Client: The target is the ferredoxin-type protein NapF from Pseudomonadota: MRPPWALPEALFIDACTRCGECLTACPTGLLVKGDGGFPEADFTVGRAPEGCTFCGDCRQSCKPLALREQPGQSPWSLRAFFSVDCLTDHNVVCRTCGELCDVGAIHFPPTVGGVARPQLDSAACTGCGACLADCPTRAIRIAPPNFPSLALRGAA

The starting design is a 63-residue minibinder: NEKKKLLIKFMKERRPYLIKLIKKYKKNRKKKKKKSSKKYLKRLKRKIIITIKQFIEHIIQIL

This is the structural model for those sequences.
Amino acid sequence: MRPPWALPEALFIDACTRCGECLTACPTGLLVKGDGGFPEADFTVGRAPEGCTFCGDCRQSCKPLALREQPGQSPWSLRAFFSVDCLTDHNVVCRTCGELCDVGAIHFPPTVGGVARPQLDSAACTGCGACLADCPTRAIRIAPPNFPSLALRGAA
Amino acid sequence: NEKKKLLIKFMKERRPYLIKLIKKYKKNRKKKKKKSSKKYLKRLKRKIIITIKQFIEHIIQIL
């Protein structure tokens, strides 16, 4: 997954000089050197638990402008997804991810015959990854919205 | 009981994690001159608060 504000892939590969300035600039350490020396966001649980703060330091460091802010466009399309490993799928009350979410994208509507489960407002979610490390069962993943997984649908 | 065993294992990790968060917060609070640092400090503070809440919540459940 490319850094936030990355050009479309073909244009990004063309523009990026692989200078590594965006890696150094990222305050949370989320960005790493990926395949071919190109920058990637690494959401491995626990590695960069603060995730992306959308501070723009990576974009500001990018001299070839491979990372660009365009008015009205989101930094990326990434969203959070819940798996069946979530404690609430096992009748254990947990609201940690909702309490952590800076944008209030995770709700726990009442559930008949069980504990409330996390429901994502995908329009509100930024895909920041901040909720990953604090999940007791590592039941949260960051992925593009077309991520196909039947286990994730069970969490909804 | 299986889920409580998982939860106990997770909570054992949280003490060194909390210490790491507090160290990062103190370090970055001293760098308050950058505007981008305010978002990072806010994120760190929220994670510290939530981690402390996890200790409180799970101590009650274990007792």

How does it sit?

Consultant: It uses two helices. On the first, Phe10 lies against target Asp134, Cys135 and Pro136, while Arg14 pairs with Asp134. On the second, Arg43, Arg46 and Lys47 hydrogen-bond to the target's backbone and form salt bridges with its Asp102 or Asp134. Every structure and binding effect here comes from computation, not experiment.

Client: The first candidate is R14N, R46A and K47R. Binder Arg14 and Lys47 pair with target Asp134, and Arg46 with Asp102. Does it retain less predicted affinity than the start?

Consultant: Yes, far less. No reliable pose emerges. Removing two positive charges facing acidic residues is a plausible cause, though no mutation is isolated.

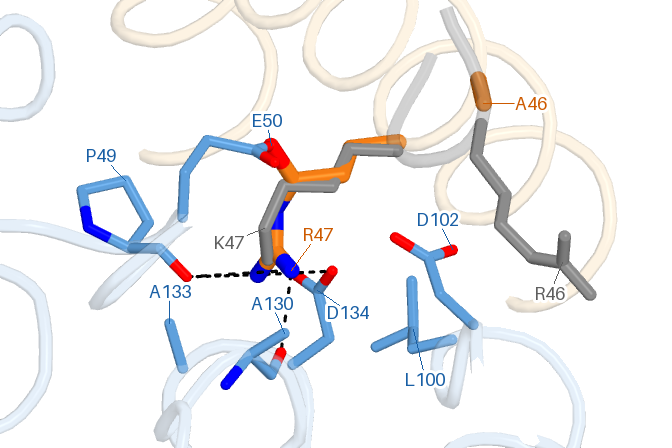
K47R and R46A near target Asp102 and Asp134, with old side chains gray, new ones orange and target residues blue. Here and below, any dashes link polar atoms that lie close in one sampled model; the text follows the consensus of the predictions, so the two can differ.

Client: What is your verdict on L21F, Y40P and T51K? Binder Tyr40 touches target Thr28 and hydrogen-bonds to Glu50; Leu21 and Thr51 graze target Glu50 and Asp134, respectively.

Consultant: A large predicted hindrance, with no dependable pose. Proline lacks a backbone amide hydrogen and may disrupt the second helix.

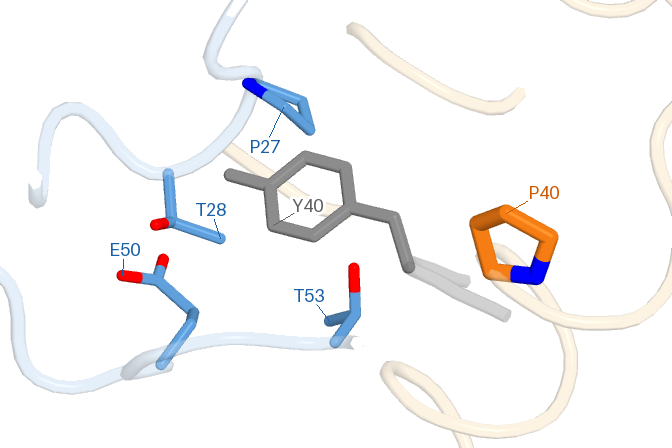
Y40P, laid onto the earlier pose, near target Thr28 and Glu50.

Client: Does K3R with R46K and K47Y gain or lose affinity? Binder Lys3 touches target His90, while Arg46 and Lys47 pair with target Asp102 and Asp134.

Consultant: It is predicted to lose heavily, and its placement is uncertain. One suspect is tyrosine, which cannot replace Lys47's salt bridge.

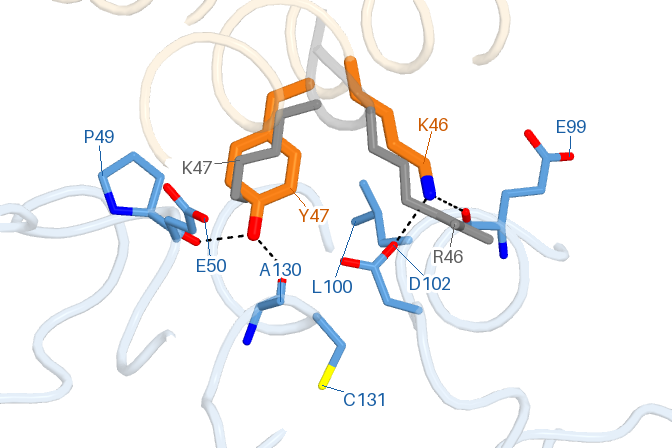
K47Y and R46K near target Glu50, Asp102 and Ala130.

Client: How do R29K and I50V alter the interaction? Binder Arg29 has no stable contact, and Ile50 rests on target Glu99 and Leu100.

Consultant: The modelled interaction is enhanced, making this the running best. Val50 keeps both partners, while binder Lys47 reaches target Leu100 and Gln54 hydrogen-bonds to target Thr96. The smaller valine may let the helix settle.

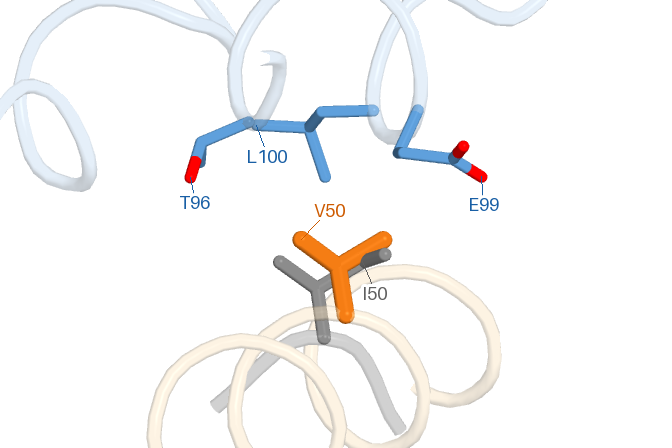
I50V beside target Thr96, Glu99 and Leu100.

Client: Binder Tyr40 and Leu44 both touch target Glu50, the tyrosine also Thr28. Does Y40H with L44A retain less affinity than the running best?

Consultant: Yes, less is predicted. His40 touches target Pro27 and Thr28 but leaves Glu50, which Ala44 still meets. Two smaller side chains probably cover this patch less well.

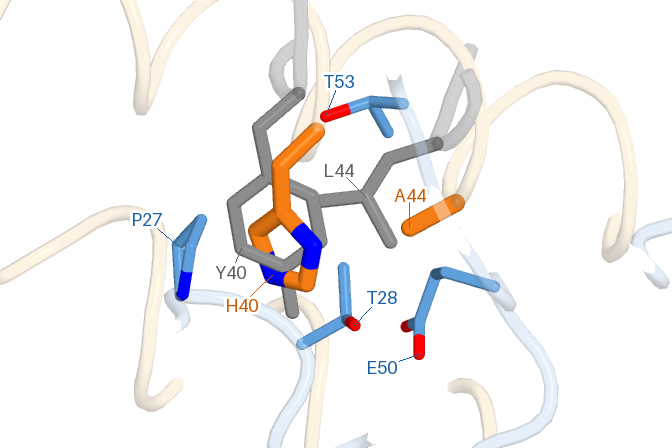
Y40H and L44A near target Pro27, Thr28 and Glu50.

Client: Are E2P and K39M a help, a hindrance or neither? Binder Glu2 has no lasting contact; Lys39 touches target Cys55 and hydrogen-bonds to Phe54's backbone.

Consultant: A predicted help, and both carry forward. Met39 lies against target Thr53 and Cys55, suggesting nonpolar packing suits this loop, although Pro2 could contribute at the binder's helix start.

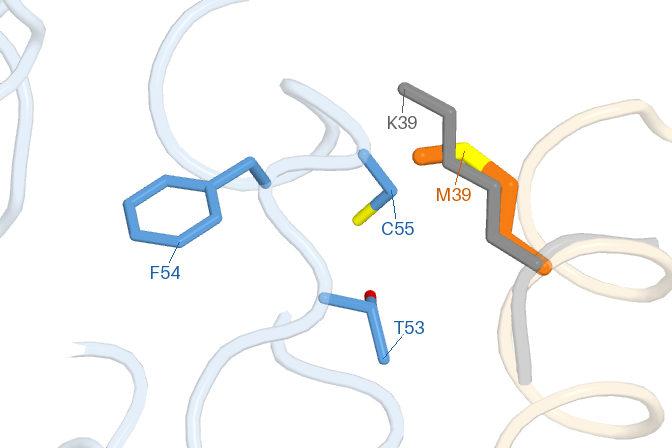
K39M beside target Thr53, Phe54 and Cys55.

Client: Does K20N with R46K gain or lose affinity? Binder Lys20 has no steady partner; Arg46 hydrogen-bonds to the backbone of target Glu99, Leu100 and Cys101.

Consultant: Neither; predicted affinity is about conserved, and the running best stands. Lys46 keeps only the Glu99 hydrogen bond, but a salt bridge to target Asp102 may compensate.

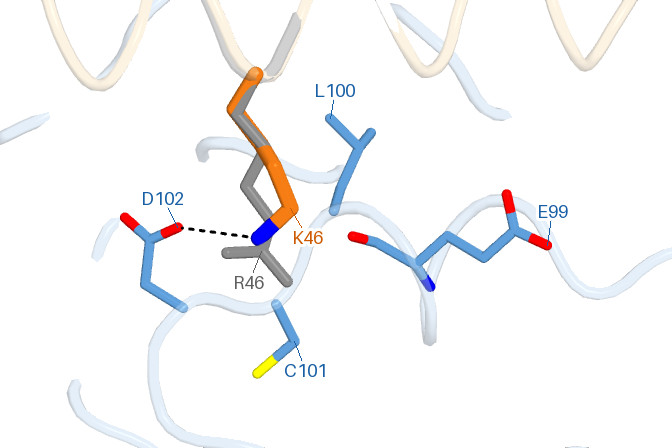
R46K near target Glu99 through Asp102.

Client: State the effect of Y40M, R46K and H58F. Binder Tyr40 hydrogen-bonds to target Glu50, Arg46 holds that same backbone stretch, and His58 touches target Cys94.

Consultant: The computed interaction is diminished. Met40 and Lys46 make fewer hydrogen bonds, and Phe58 moves to target Leu87 and Pro136. The polar losses may add up.

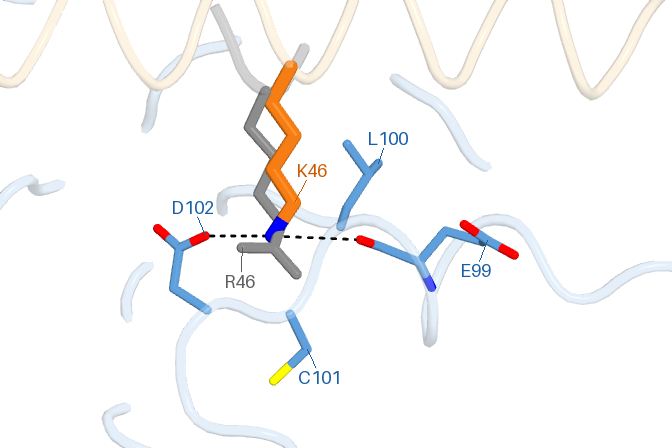
R46K beside target Glu99, Leu100 and Asp102.

Client: Does R14M with Y40M retain less affinity? Binder Arg14 engages target Asp134 and Ala133's backbone; Tyr40 covers target Pro27, Thr28 and Glu50.

Consultant: Yes, far less in the prediction. Met40 keeps the packing without the hydrogen bond, but Met14 has no stable contact. Losing the charge facing Asp134 plausibly contributes.

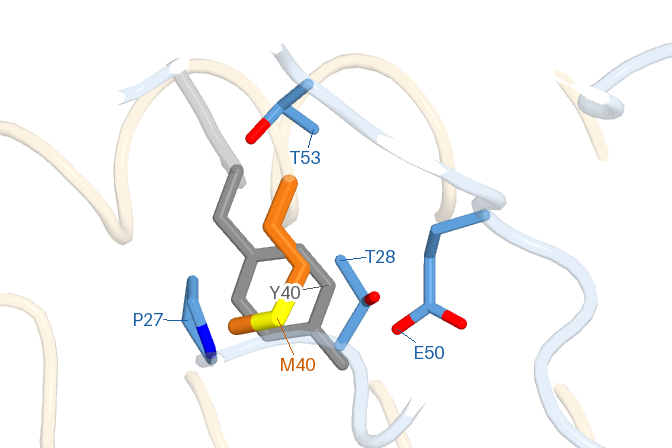
Y40M near target Pro27, Thr28 and Glu50.

Client: Your verdict on K3I, Y17H and E57V? Binder Lys3 pairs with target Asp85 and touches His90, Tyr17 touches target Pro49, and Glu57 has no steady partner.

Consultant: A predicted help; all three join the running best. Ile3 keeps His90, His17 hydrogen-bonds to target Asp134, and Val57 grazes target Val93. The new bond may help, as may removing an acid that began near target Glu99, but the effects are inseparable.

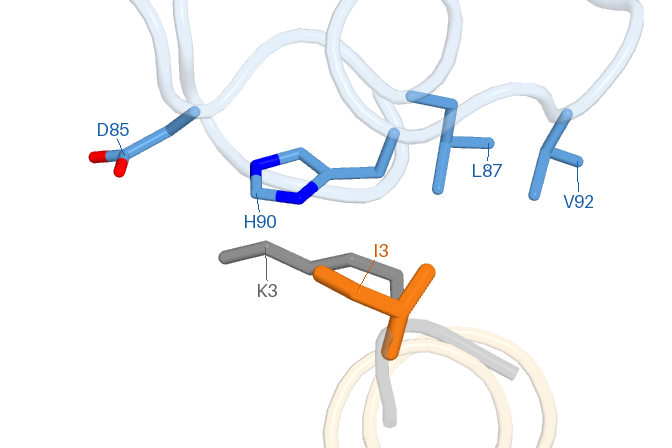
K3I near target Asp85 and His90.

Client: Do L6M, Y40M and R46K gain or lose affinity? Binder Leu6 brushes target Pro136 and Thr137; Tyr40 hydrogen-bonds to target Glu50, and Arg46 to target Glu99 and Cys101.

Consultant: They lose predicted affinity. Met6 settles against Thr137, but the bonds to Glu50 and Cys101 disappear, which may outweigh that packing.

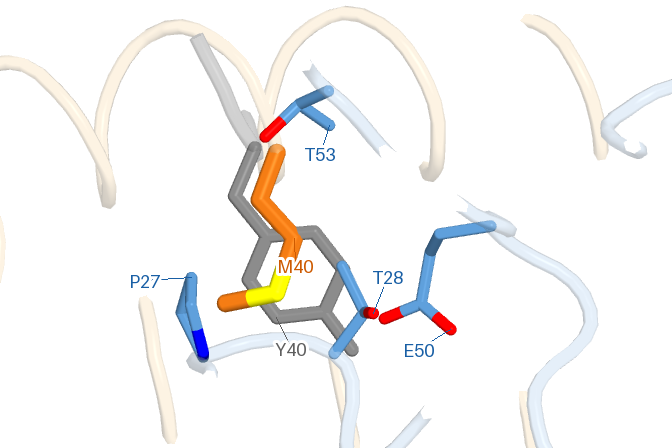
Y40M beside target Thr28, Glu50 and Thr53.

Client: How do Y40M and R46K alone, replacing those same hydrogen-bonding residues, alter the interaction?

Consultant: It is greatly diminished in the model. Both bonds vanish again, though Lys46 pairs with target Asp102. The previous candidate differs only by Met6, which apparently softens the loss.

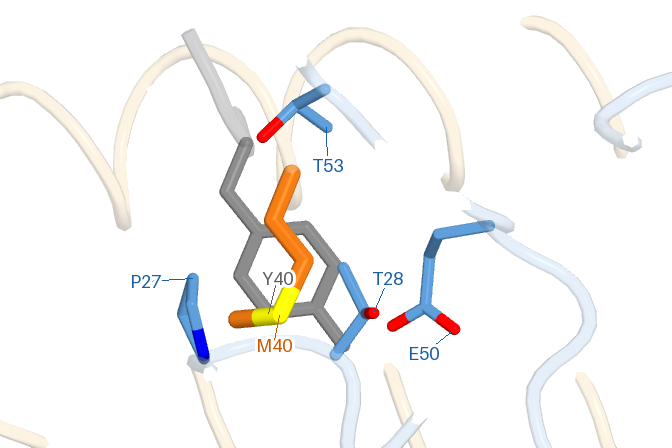
Y40M facing target Pro27 and Glu50.

Client: Do F10W, R14H and Y40T retain less affinity? Binder Phe10 covers target Asp134 through Pro136, Arg14 pairs with Asp134, and Tyr40 spans target Pro27, Thr28 and Glu50.

Consultant: Yes, much less is expected. Trp10 keeps only Pro136, Thr40 only Glu50, and His14 has no lasting contact. Thinning both patches together probably explains it.

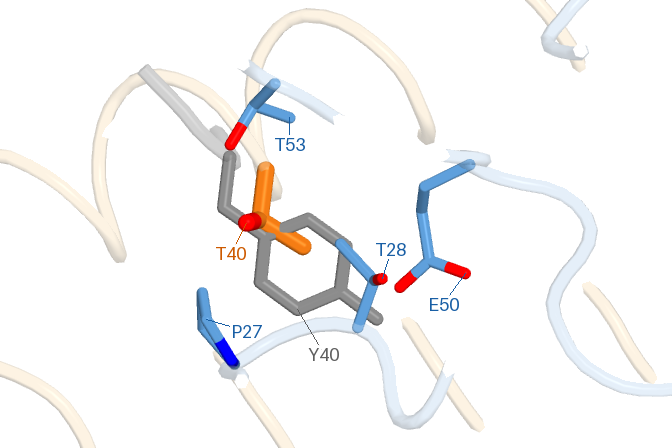
Y40T near target Pro27, Thr28 and Glu50.

Client: Are F10M, K24M and Y40F a help or a hindrance? Binder Phe10 and Tyr40 sit as just described, and Lys24 forms a salt bridge with target Glu50.

Consultant: Neither, really, by prediction. Phe40 preserves the ring's packing, Met24 touches Glu50, and Met10 keeps only target Pro136. Binder Arg14 also loses its salt bridge, so the contacts don't readily explain this tolerance.

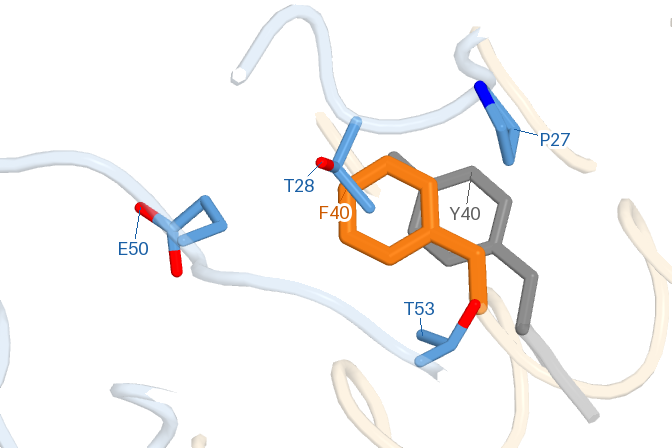
Y40F beside target Pro27, Thr28 and Glu50.

Client: Does L6M with Y40M gain or lose affinity? Binder Leu6 skims target Pro136 and Thr137, and Tyr40 hydrogen-bonds to target Glu50.

Consultant: Neither; computed affinity is roughly conserved. Met6 meets Thr137, Met40 keeps the packing, and binder Arg46 pairs with target Asp102. Since the version with R46K fares worse, arginine seems preferable alongside Met40.

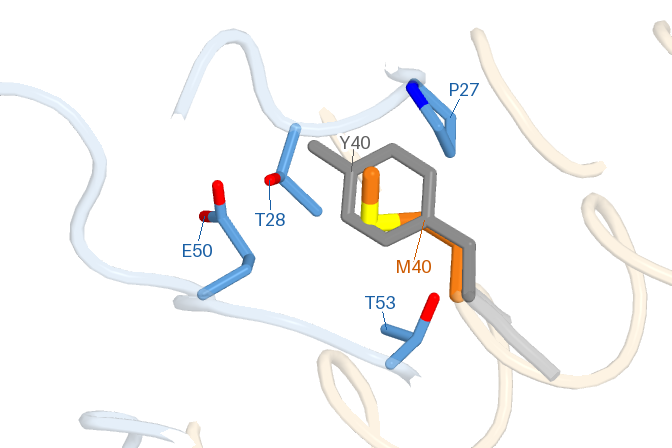
Y40M near target Thr28 and Glu50.

Client: State the effect of L6A with Y40M, replacing the same lightly touching leucine and hydrogen-bonded tyrosine.

Consultant: The predicted interaction is essentially unaltered. Ala6 makes no steady contact, and Met40 packs as before. With Arg46 present, binder position 6 appears to matter little.

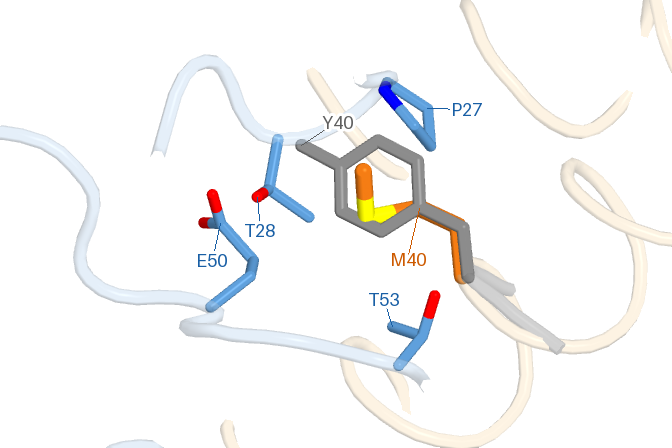
Y40M among target Pro27, Thr28, Glu50 and Thr53.

Client: Do Y40F, R46T and Q61R retain less affinity? Binder Tyr40 bonds to target Glu50, Arg46 contacts target Glu99 through Asp102, and Gln61 touches target Val92 and bonds to Val93's backbone.

Consultant: No, about the same is predicted. Thr46 keeps only Leu100, Phe40 adds target Thr53, and Arg61 preserves the backbone bond. Arg46 is thus replaceable here, perhaps because position 40 stays aromatic.

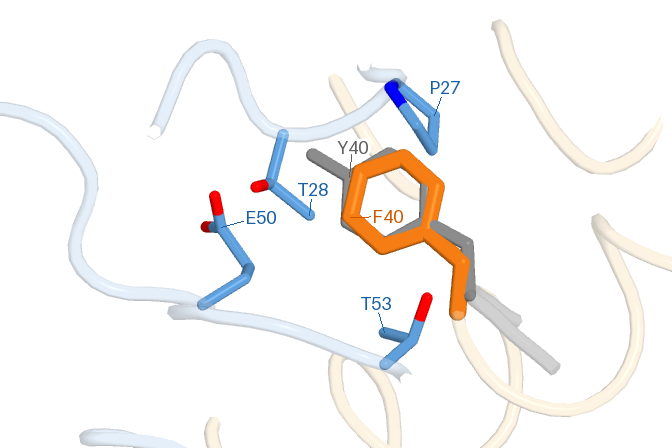
Y40F near target Glu50 and Thr53.

Client: Your verdict on F10Y and Q61L? Binder Phe10 lies over target Asp134 through Pro136, and Gln61 holds target Val92 and Val93.

Consultant: A large predicted hindrance. Tyr10 shifts to target Pro136 and Thr137, Leu61 loses the backbone bond, and binder Arg14 loses its salt bridge. Either mutation could be responsible, though the Met10 candidate tolerates similar first-helix losses, which casts suspicion on Leu61.

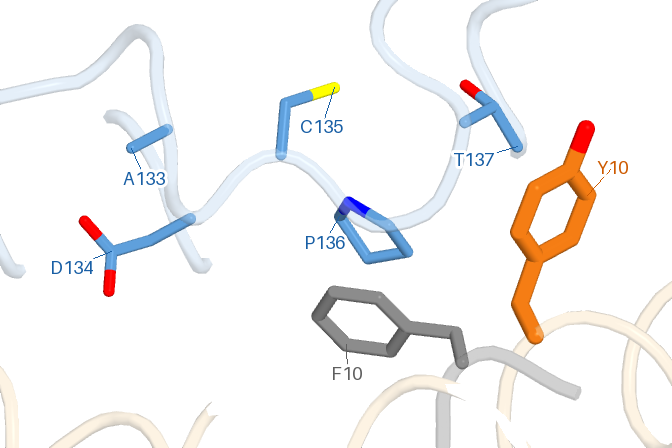
F10Y near target Asp134, Pro136 and Thr137.

Client: Do I3K, M39K and H58F gain or lose affinity? Binder Ile3 touches target His90, Met39 target Thr53 and Cys55, and His58 target Cys94.

Consultant: They lose predicted affinity. Both lysines bond to target backbone, and Phe58 adds target Pro136, but binder Leu7 and Phe10 lose contacts along that loop. Phe58 may displace them, or the two reversions may be costly.

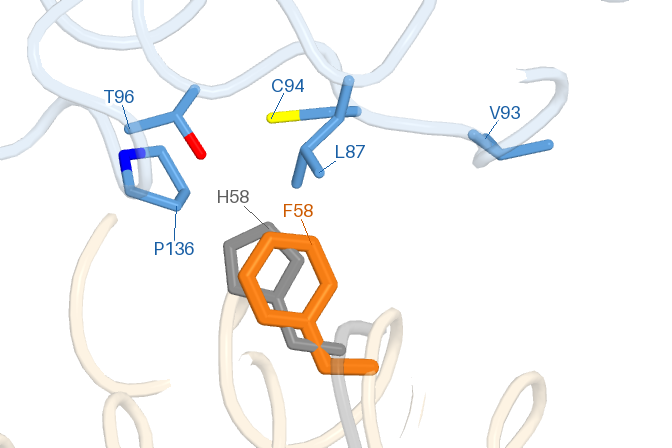
H58F beside target Cys94 and Pro136.

Client: Which design is best overall?

Consultant: The one carrying E2P, K3I, Y17H, R29K, K39M, I50V and E57V. It is predicted to bind far better than the start, with a confidently modelled interface: NPIKKLLIKFMKERRPHLIKLIKKYKKNKKKKKKKSSKMYLKRLKRKIIVTIKQFIVHIIQIL

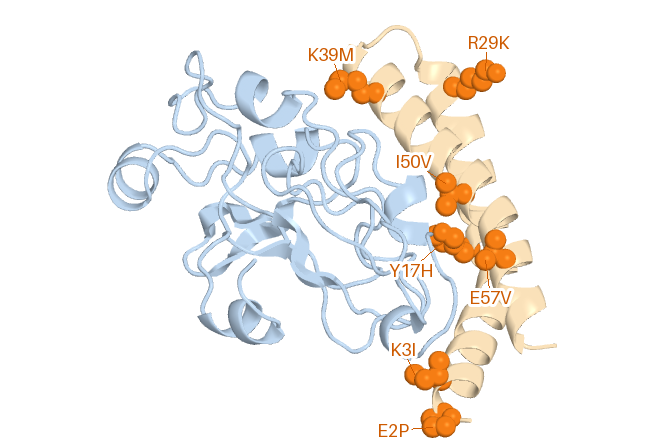
The final complex, with the target pale blue, the binder pale orange and side chains that differ from the start as orange spheres.

Client: What does this target want from a binder?

Consultant: The predictions favor positive charges and hydrogen-bond donors facing its acidic residues and exposed backbone. Binder Arg14, His17 and Lys47 surround target Asp134, while Arg43 engages target Glu50 and Asp102, though no candidate tests that arginine. Position 61 appears to suit glutamine or arginine, which can bond to target Val93's backbone.

Around these, they favor moderate-sized nonpolar groups: binder Phe10 on target Pro136, Met39 on target Thr53 and Cys55, and Val50 on target Leu100. Binder position 40 accepts tyrosine or phenylalanine, or methionine when Arg46 remains.

They disfavor pairing Y40M with R46K. Candidates that replace Arg14 or Lys47, put proline within the second helix, or carry Phe58 or Leu61 also fare poorly, although each of those warnings rests on mutations made in combination.